The starting design was a 119-residue nanobody directed at a molybdenum metabolism regulator from Bacillaceae, possibly just one domain of that protein. It had no reliably predicted position on the target.

Target: MNKQQFWQLIEQSNKQEEPIEWLTETLAQKEVAEIVDLEYYFQTFQQESYQSRLWAAAYLLMDGCSDDTFDYFCGWLIIQGEETFHKVLESPEYLAAYITEENLGEEGYPQNEELLTAGFDACTLKKTGDIK

Starting nanobody: QVQLVESGGGLVQAGGSLRLSCAASGSIENLLGQGWYRQAPGKQRELVATILDDDGTMYADSVKGRFTISRDNAKNTVYLQMNSLKPEDTAVYYCRHAYREGDGIVSYWGQGTQVTVSS

Computed backbone of the complex, before any changes:
Amino acid sequence: MNKQQFWQLIEQSNKQEEPIEWLTETLAQKEVAEIVDLEYYFQTFQQESYQSRLWAAAYLLMDGCSDDTFDYFCGWLIIQGEETFHKVLESPEYLAAYITEENLGEEGYPQNEELLTAGFDACTLKKTGDIK
Amino acid sequence: QVQLVESGGGLVQAGGSLRLSCAASGSIENLLGQGWYRQAPGKQRELVATILDDDGTMYADSVKGRFTISRDNAKNTVYLQMNSLKPEDTAVYYCRHAYREGDGIVSYWGQGTQVTVSS
């Protein structure tokens, strides 16, 4: 899996009723090496999101932003797709116009914890046939 | 320790303008950003505008094109210029300053200033 294929998979997941569930199930059908590559790209883009200005923007947008909630924000941002991800990193002001009720994640915040564990959950599903 | 002092609220007719100010005093290091929030009666507090340490700005859709956030770093003051005011802009307005502290972020809030827009 390369960078372009990573983003194409993310964009495909956004067309689904349950994006992360679909992503996890789709990854479980792939070779383990591809699941590892997805985890590598996810961590790479999450690392790129670790900027003081983006954390401050998330903090000010939400009523606080711990290390954990910032990681969930980064997950939410990545799942929005390549174009949105880069626009927000370049110009955090885009967030205020972008956020809608339809694209909010957990508890009505721009947070996605499930993406952080998608690679692990896919490996578990591949091994057992059950994510739990 | 930082103390925030807000001013500029009041009563104004629809279509009018107000300028809110929020001055910080005390020791100030590692500013990350500043913001204005509002809370109308019976509603949750909402973001109005923010300005980051690199002058990047964010606005709520409801105020875009009418409100402008700005900063004077020499005075440690953030402003909210509010133009074309509407009755739905009636709320208590709060300023917030956020700073880097260790591996985290801390913030301070102003006391709030009432803005009332009459039709």

All structures and outcomes here were computed, and none was confirmed by experiment. Residues are numbered sequentially along each chain, not by an antibody scheme. The parent in each trial was the best design up to that point.

## Trial 1

The binder's CDR2 was changed from D to A at position 54 and G to D at 56. Neither old residue had assignable contacts. As a result of these changes, predicted affinity was lost. The variant, with its negative charge moved along the loop, was also unplaced, leaving no structural explanation.

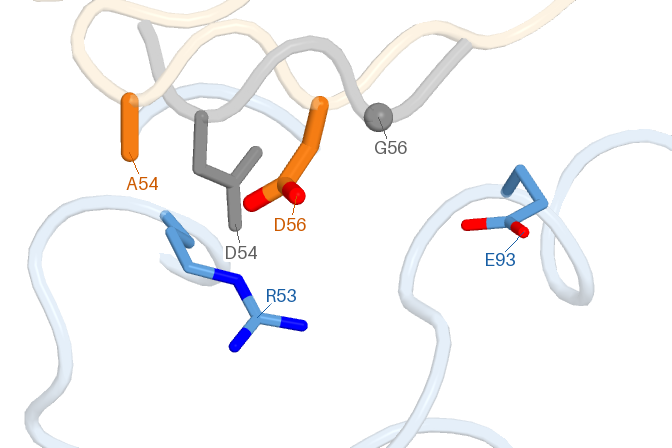
G56D and D54A with target R53 and E93; in the close-ups, old side chains are gray, new ones orange and target residues blue. Only one of the repeated predictions is pictured each time, with dashes for its possible hydrogen bonds; some don't hold up in repeat predictions, and the text doesn't count them.

## Trial 2

The changes were L to I at position 32 in CDR1, and R to P at 96 and S to T at 107 in CDR3, all without known contacts. The variant was a worse predicted binder than the parent. No dependable pose emerged. Proline may have distorted the base of CDR3, but its effect was not isolated.

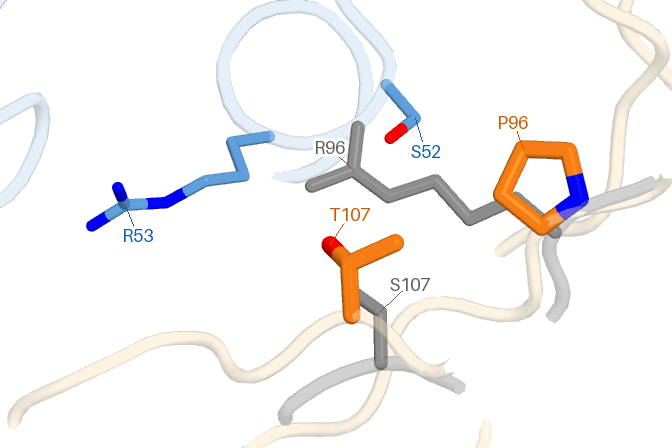
R96P and S107T with target S52 and R53, the old binder laid onto the new pose.

## Trial 3

Each loop took a change: Q to Y at position 34, T to D at 50 and I to L at 105. The old residues had no established partners. The variant's predicted engagement with the target faded. Its placement remained uncertain, so contacts could not explain the decline.

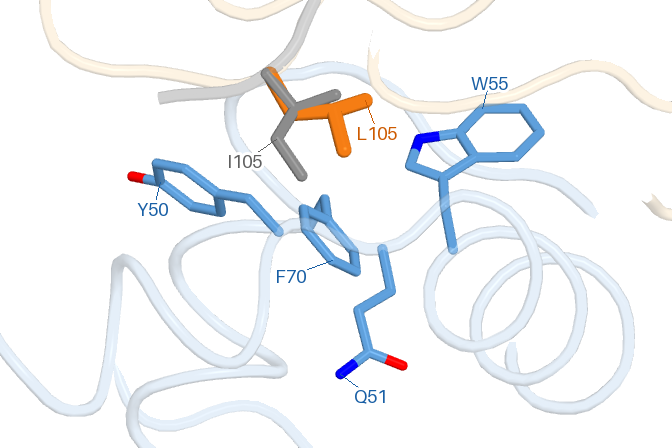
I105L with target Y50, Q51, W55 and F70, the old binder laid onto the new pose.

## Trial 4

The only change was S to G at position 107 in CDR3, where serine had no defined contact. Following it, the modelled complex was more stable, and the variant became the parent.

A credible pose appeared, with the backbone of G107 hydrogen-bonded to target Y59. The binder's CDR3 lay against target W55, A56 and Y59, while its CDR2 reached target R53, A57 and L60. Glycine has no side chain and tolerates unusual backbone angles, either of which may have let the loop approach the tyrosine.

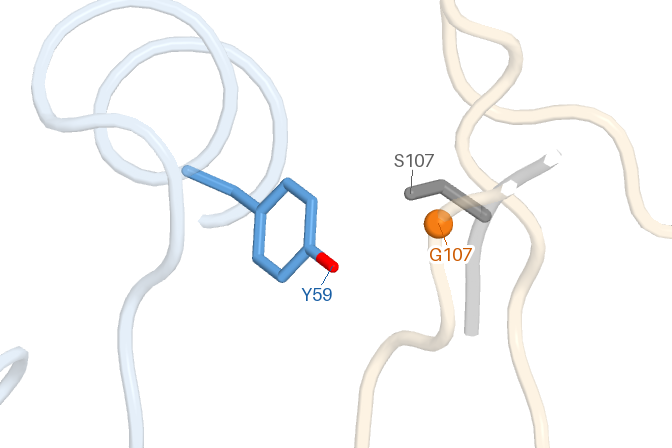
S107G with target Y59.

## Trial 5

Position 107 went from G to A, replacing the residue whose backbone bonded to target Y59. The change hurt predicted binding greatly, and the pose became unreliable. Alanine adds only a methyl group, so this position probably had no room to spare or needed glycine's backbone freedom.

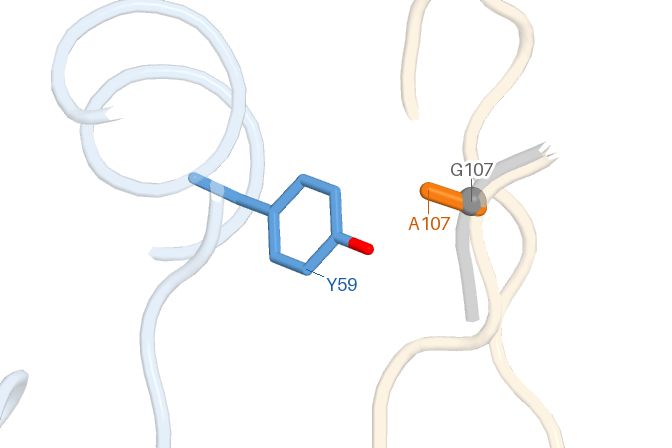
G107A with target Y59, the variant laid onto the earlier design's pose.

## Trial 6

The changes were L to F at position 52, G to V at 56 and G to L at 107. Binder L52 had rested on target A56 and A57, G56 had grazed target E93, and G107 had bonded to target Y59. As a result of the changes, much predicted affinity was lost. No firm pose remained. Losing G107 could have sufficed, so the CDR2 changes could not be judged.

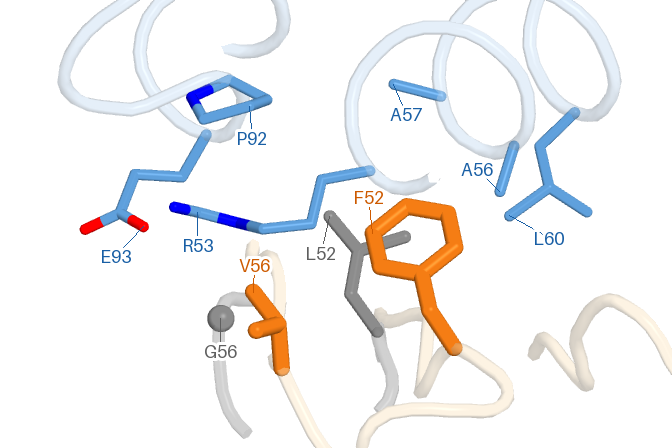
L52F and G56V with target R53, A56, A57, L60, P92 and E93.

## Trial 7

Position 105 went from I to G, and 107 from G to L. The isoleucine had lain against target W55, A56 and Y59, and the glycine had bonded to that same tyrosine. This variant was a far worse predicted binder than the parent and could not be placed reliably. Removing a hydrophobic side chain and giving up G107 probably both weakened the hold around target Y59.

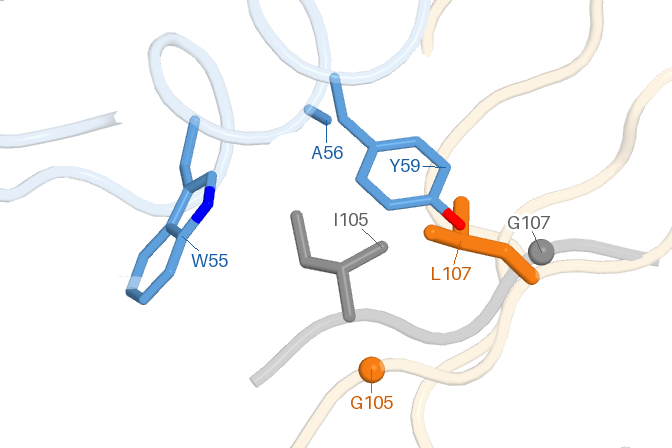
I105G and G107L with target W55, A56 and Y59, the variant laid onto the earlier design's pose.

## Trial 8

The changes were T to I at position 50, D to W at 54 and I to Y at 105. Binder T50 had contacted target L60, D54 had formed a salt bridge with target R53, and I105 had covered target W55, A56 and Y59. Predicted engagement faded sharply, and the pose was lost. Tryptophan could not replace the charge pairing, and tyrosine may have been too bulky at 105, but no cause was isolated.

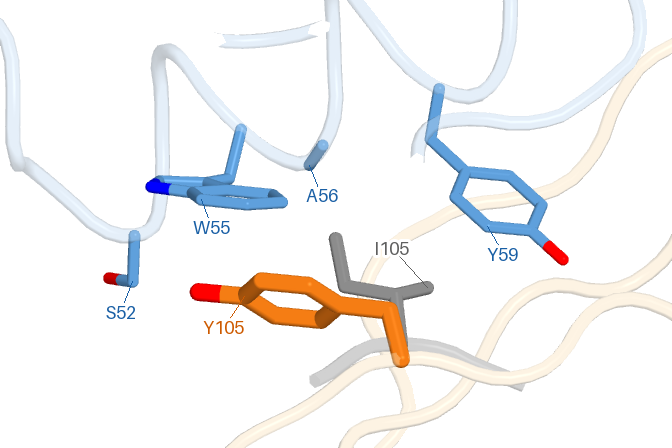
I105Y with target S52, W55, A56 and Y59.

## Trial 9

Position 32 went from L to I, 103 from D to F and 105 from I to F. Binder L32 had leaned on target A56, D103 had brushed target W55, and I105 had contacted both, plus target Y59. Following these changes, the modelled complex was much less stable, with no settled arrangement. A rigid ring at 105 may again have fitted poorly, although either accompanying change could have been responsible.

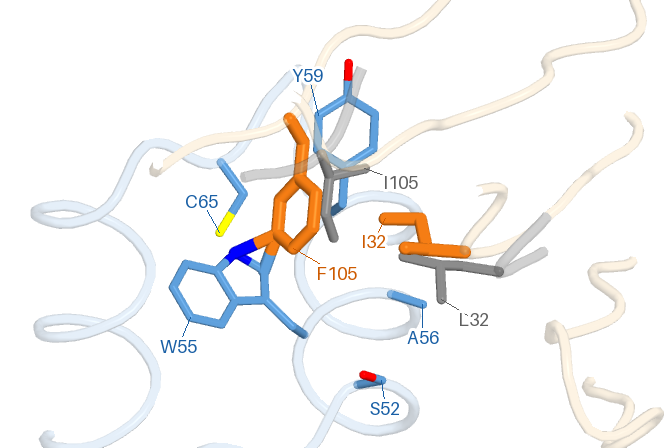
I105F and L32I with target S52, W55, A56, Y59 and C65.

## Trial 10

CDR3 was changed from R to N at position 96 and D to Y at 103. The arginine had lain along target Y59, hydrogen-bonded to it and formed a salt bridge with target D63. The aspartate had only skimmed target W55. The changes hurt predicted binding severely and left the pose uncertain. Asparagine lacks arginine's reach and charge, making position 96 the likelier cause.

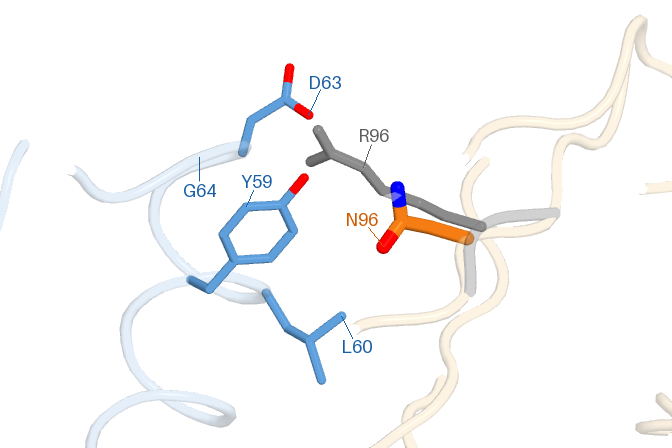
R96N with target Y59, L60, D63 and G64.

## Trial 11

The changes were G to S at position 35, R to L at 100 and I to V at 105. Binder G35 had been marginally in contact with target L60, and R100 with target S52 and W55, while I105 had sat against target W55, A56 and Y59. As a result of the changes, predicted affinity fell steeply. The variant had no trustworthy pose. Valine may have been too short for the patch, though the other changes clouded that reading.

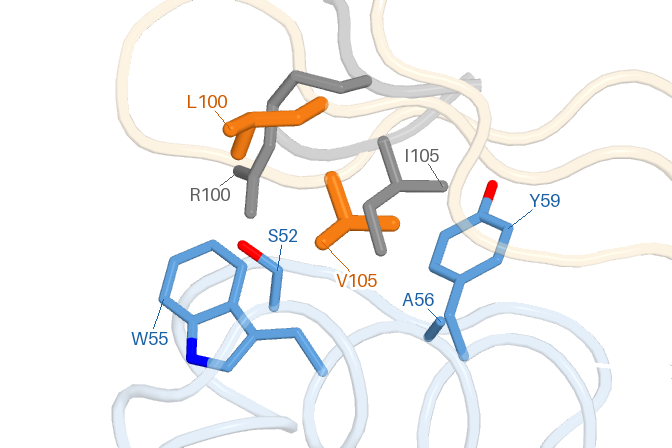
I105V and R100L with target S52, W55, A56 and Y59.

## Trial 12

Position 104 went from G to S, and 105 from I to M. The glycine had grazed target W55, and the isoleucine had covered target W55, A56 and Y59. The variant was a better predicted binder than the parent and replaced it.

Both new residues kept the same partners. Elsewhere, binder L32 gained contact with target S52, A98 with target L60 and R100 with target W55. Binder L52 lost target A56, and M58 lost target A57. Flexible, unbranched methionine may have fitted between the aromatic rings and let the binder settle differently, but serine could also have contributed by shaping the loop.

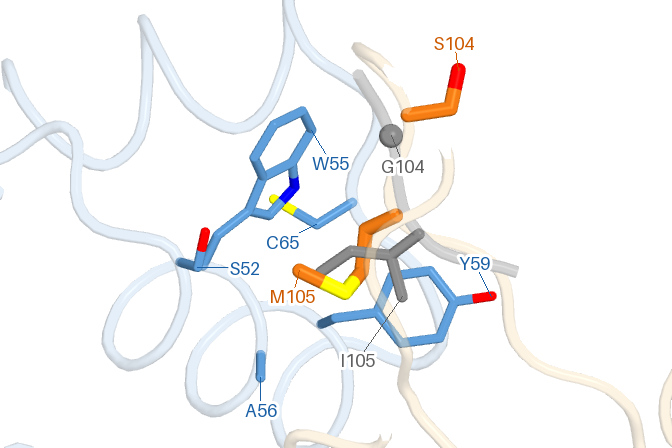
I105M and G104S with target S52, W55, A56, Y59 and C65.

## Trial 13

The single change was L to Y at position 52 in CDR2. The leucine had nestled against target R53, A57 and P92. The variant's predicted engagement faded drastically, and its placement became doubtful. The space between those residues probably suited a compact aliphatic side chain better than a ring, consistent with the phenylalanine variant in trial 6.

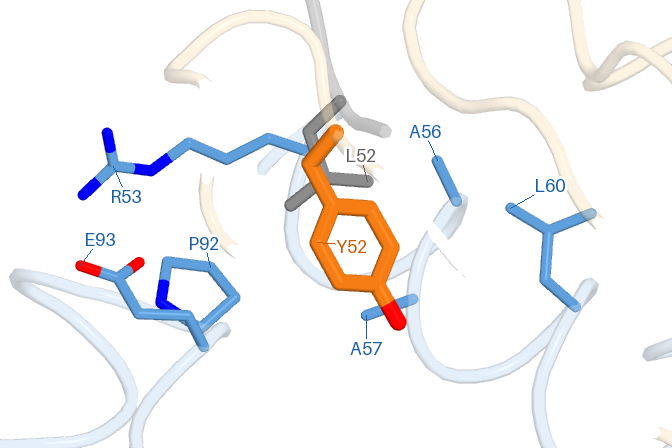
L52Y with target R53, A56, A57, L60, P92 and E93.

## Trial 14

Position 107 went from G to T, in a parent whose glycine still bonded to target Y59. Following the change, the modelled complex was far less stable and lacked a clear pose. With serine and alanine also faring worse than glycine, the obstacle seemed to be having any side chain here, polar or not.

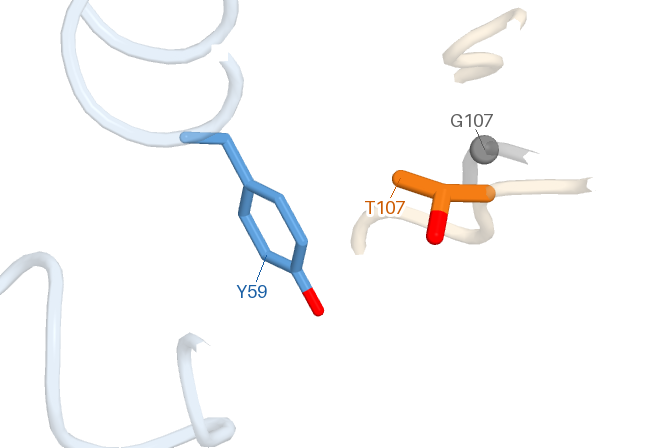
G107T with target Y59.

## Trial 15

The changes were G to H at position 56, R to M at 96 and R to Q at 100. Binder G56 had skimmed target E93, and R96 had engaged target Y59 and D63. Binder R100 had hydrogen-bonded to target S52 and lain against target W55. The changes hurt predicted binding badly, and no reliable pose survived. Methionine kept much of arginine's length at 96 without its polar tip, which may have mattered, but R100 was removed too.

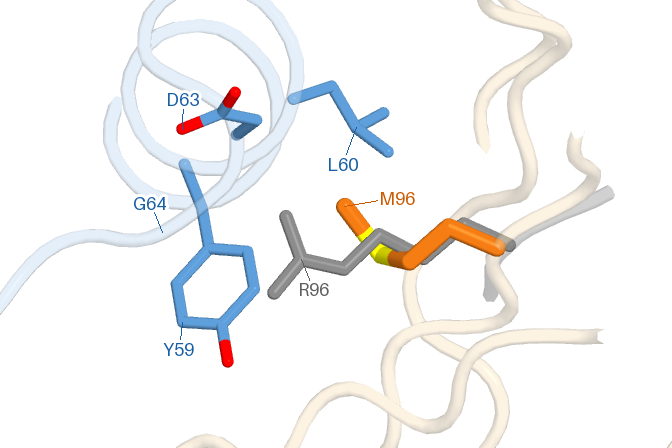
R96M with target Y59, L60, D63 and G64.

## Trial 16

Position 96 went from R to I, and 103 from D to Y. The arginine had bonded to target Y59 and D63, while the aspartate had lightly touched target W55 and D67. As a result of the changes, a large share of predicted affinity was lost, along with the pose. Isoleucine could make neither of arginine's bonds. However, D103Y was also present in trial 10 and could have contributed both times.

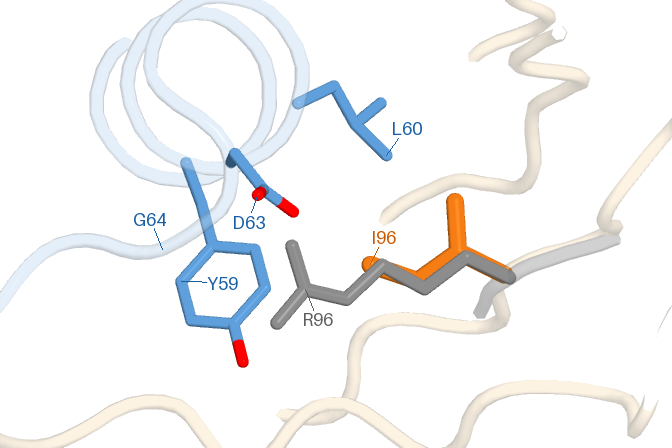
R96I with target Y59, L60, D63 and G64.

## Trial 17

The changes were T to L at position 50, M to W at 58 and D to N at 103. Binder T50 had contacted target L60, M58 had rested on target L61, E93 and A96, and D103 had brushed target W55 and D67. The variant was a far better predicted binder than the parent and was carried forward.

Binder L50 now lay against target E93, and W58 spread over target E93, Y94 and A96. Binder N103 kept the same light contacts. Binder R96 gained target L60, while A98 lost target Y59. The larger hydrophobic side chains probably covered the target's E93–Y94 loop more fully, and asparagine may have relieved repulsion from target D67. Their contributions were not separated.

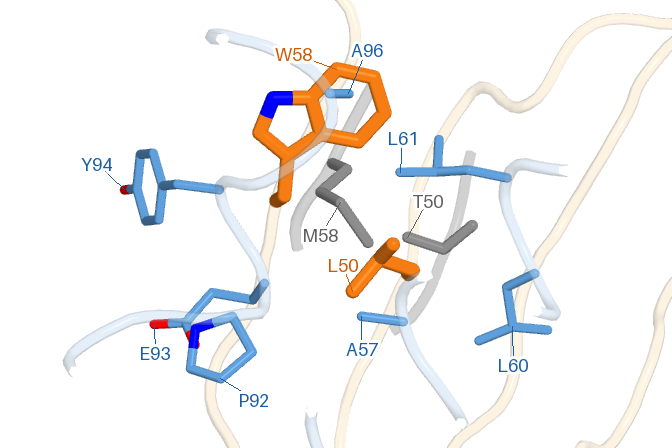
M58W and T50L with target A57, L60, L61, P92, E93, Y94 and A96.

## Trial 18

The changes were Q to H at position 34, G to Y at 35 and N to Q at 103. Binder Q34 and G35 had both grazed target L60, and N103 had skimmed target W55 and D67. Predicted engagement faded sharply.

The binder took a different pose. Its Y35 lay against and hydrogen-bonded to target E39 and Q43, Q103 just reached target E113, and H34 had no consistent partner. A tyrosine may not have fitted where glycine had faced target L60, and the new bonds apparently did not compensate for the move.

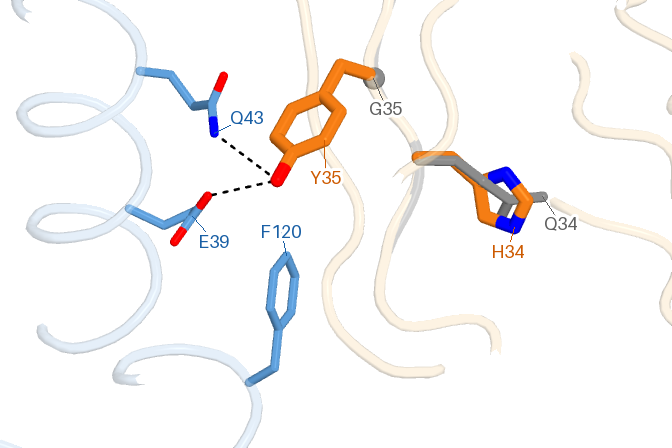
G35Y and Q34H with target E39, Q43 and F120, the old binder laid onto the new pose.

## What the predictions favor

The best design came from trial 17 and carried T50L, M58W, D103N, G104S, I105M and S107G. It had a confidently modelled interface and was predicted to bind far better than the start.

Final nanobody: QVQLVESGGGLVQAGGSLRLSCAASGSIENLLGQGWYRQAPGKQRELVALILDDDGTWYADSVKGRFTISRDNAKNTVYLQMNSLKPEDTAVYYCRHAYREGNSMVGYWGQGTQVTVSS

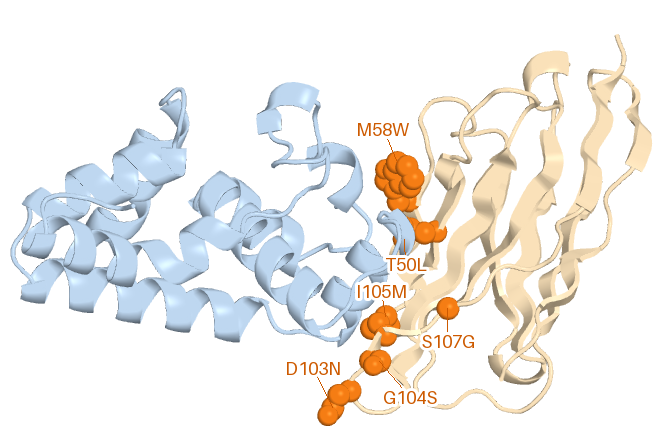
The whole final complex, with the target pale blue, the binder pale orange and side chains that differ from the start as orange spheres.

The predictions favor covering the target's helical surface from S52 to L61, together with its P92–Y94 loop and neighboring A96. The clearest preferences are glycine at binder position 107, bonding through its backbone to target Y59, and leucine over tyrosine at 52, against target R53, A57, P92 and E93.

Other preferences rest on combined changes. They point to a flexible hydrophobic residue at binder position 105 over target W55, A56 and Y59, leucine at 50 and tryptophan at 58 against the target loop, and a neutral amide at 103 near target D67. Arginine appears worth keeping at binder positions 96 and 100, where it combined surface contact with hydrogen bonds to target Y59 and S52, respectively.

In the final model, binder D53 and D54 formed salt bridges with target R53, although D54 also lay near the like-charged target E93. Binder L32 and A98 flanked target A56. The nanobody's framework helped too, with Y37 bonding to the backbone of target L60 and L47 resting on target L61.

The predictions argue most directly against a side chain at binder position 107 or tyrosine at 52. More tentatively, they disfavor aromatic rings at 35, 103 or 105, shortening the side chain at 105, and removing the charges at 54, 96 or 100.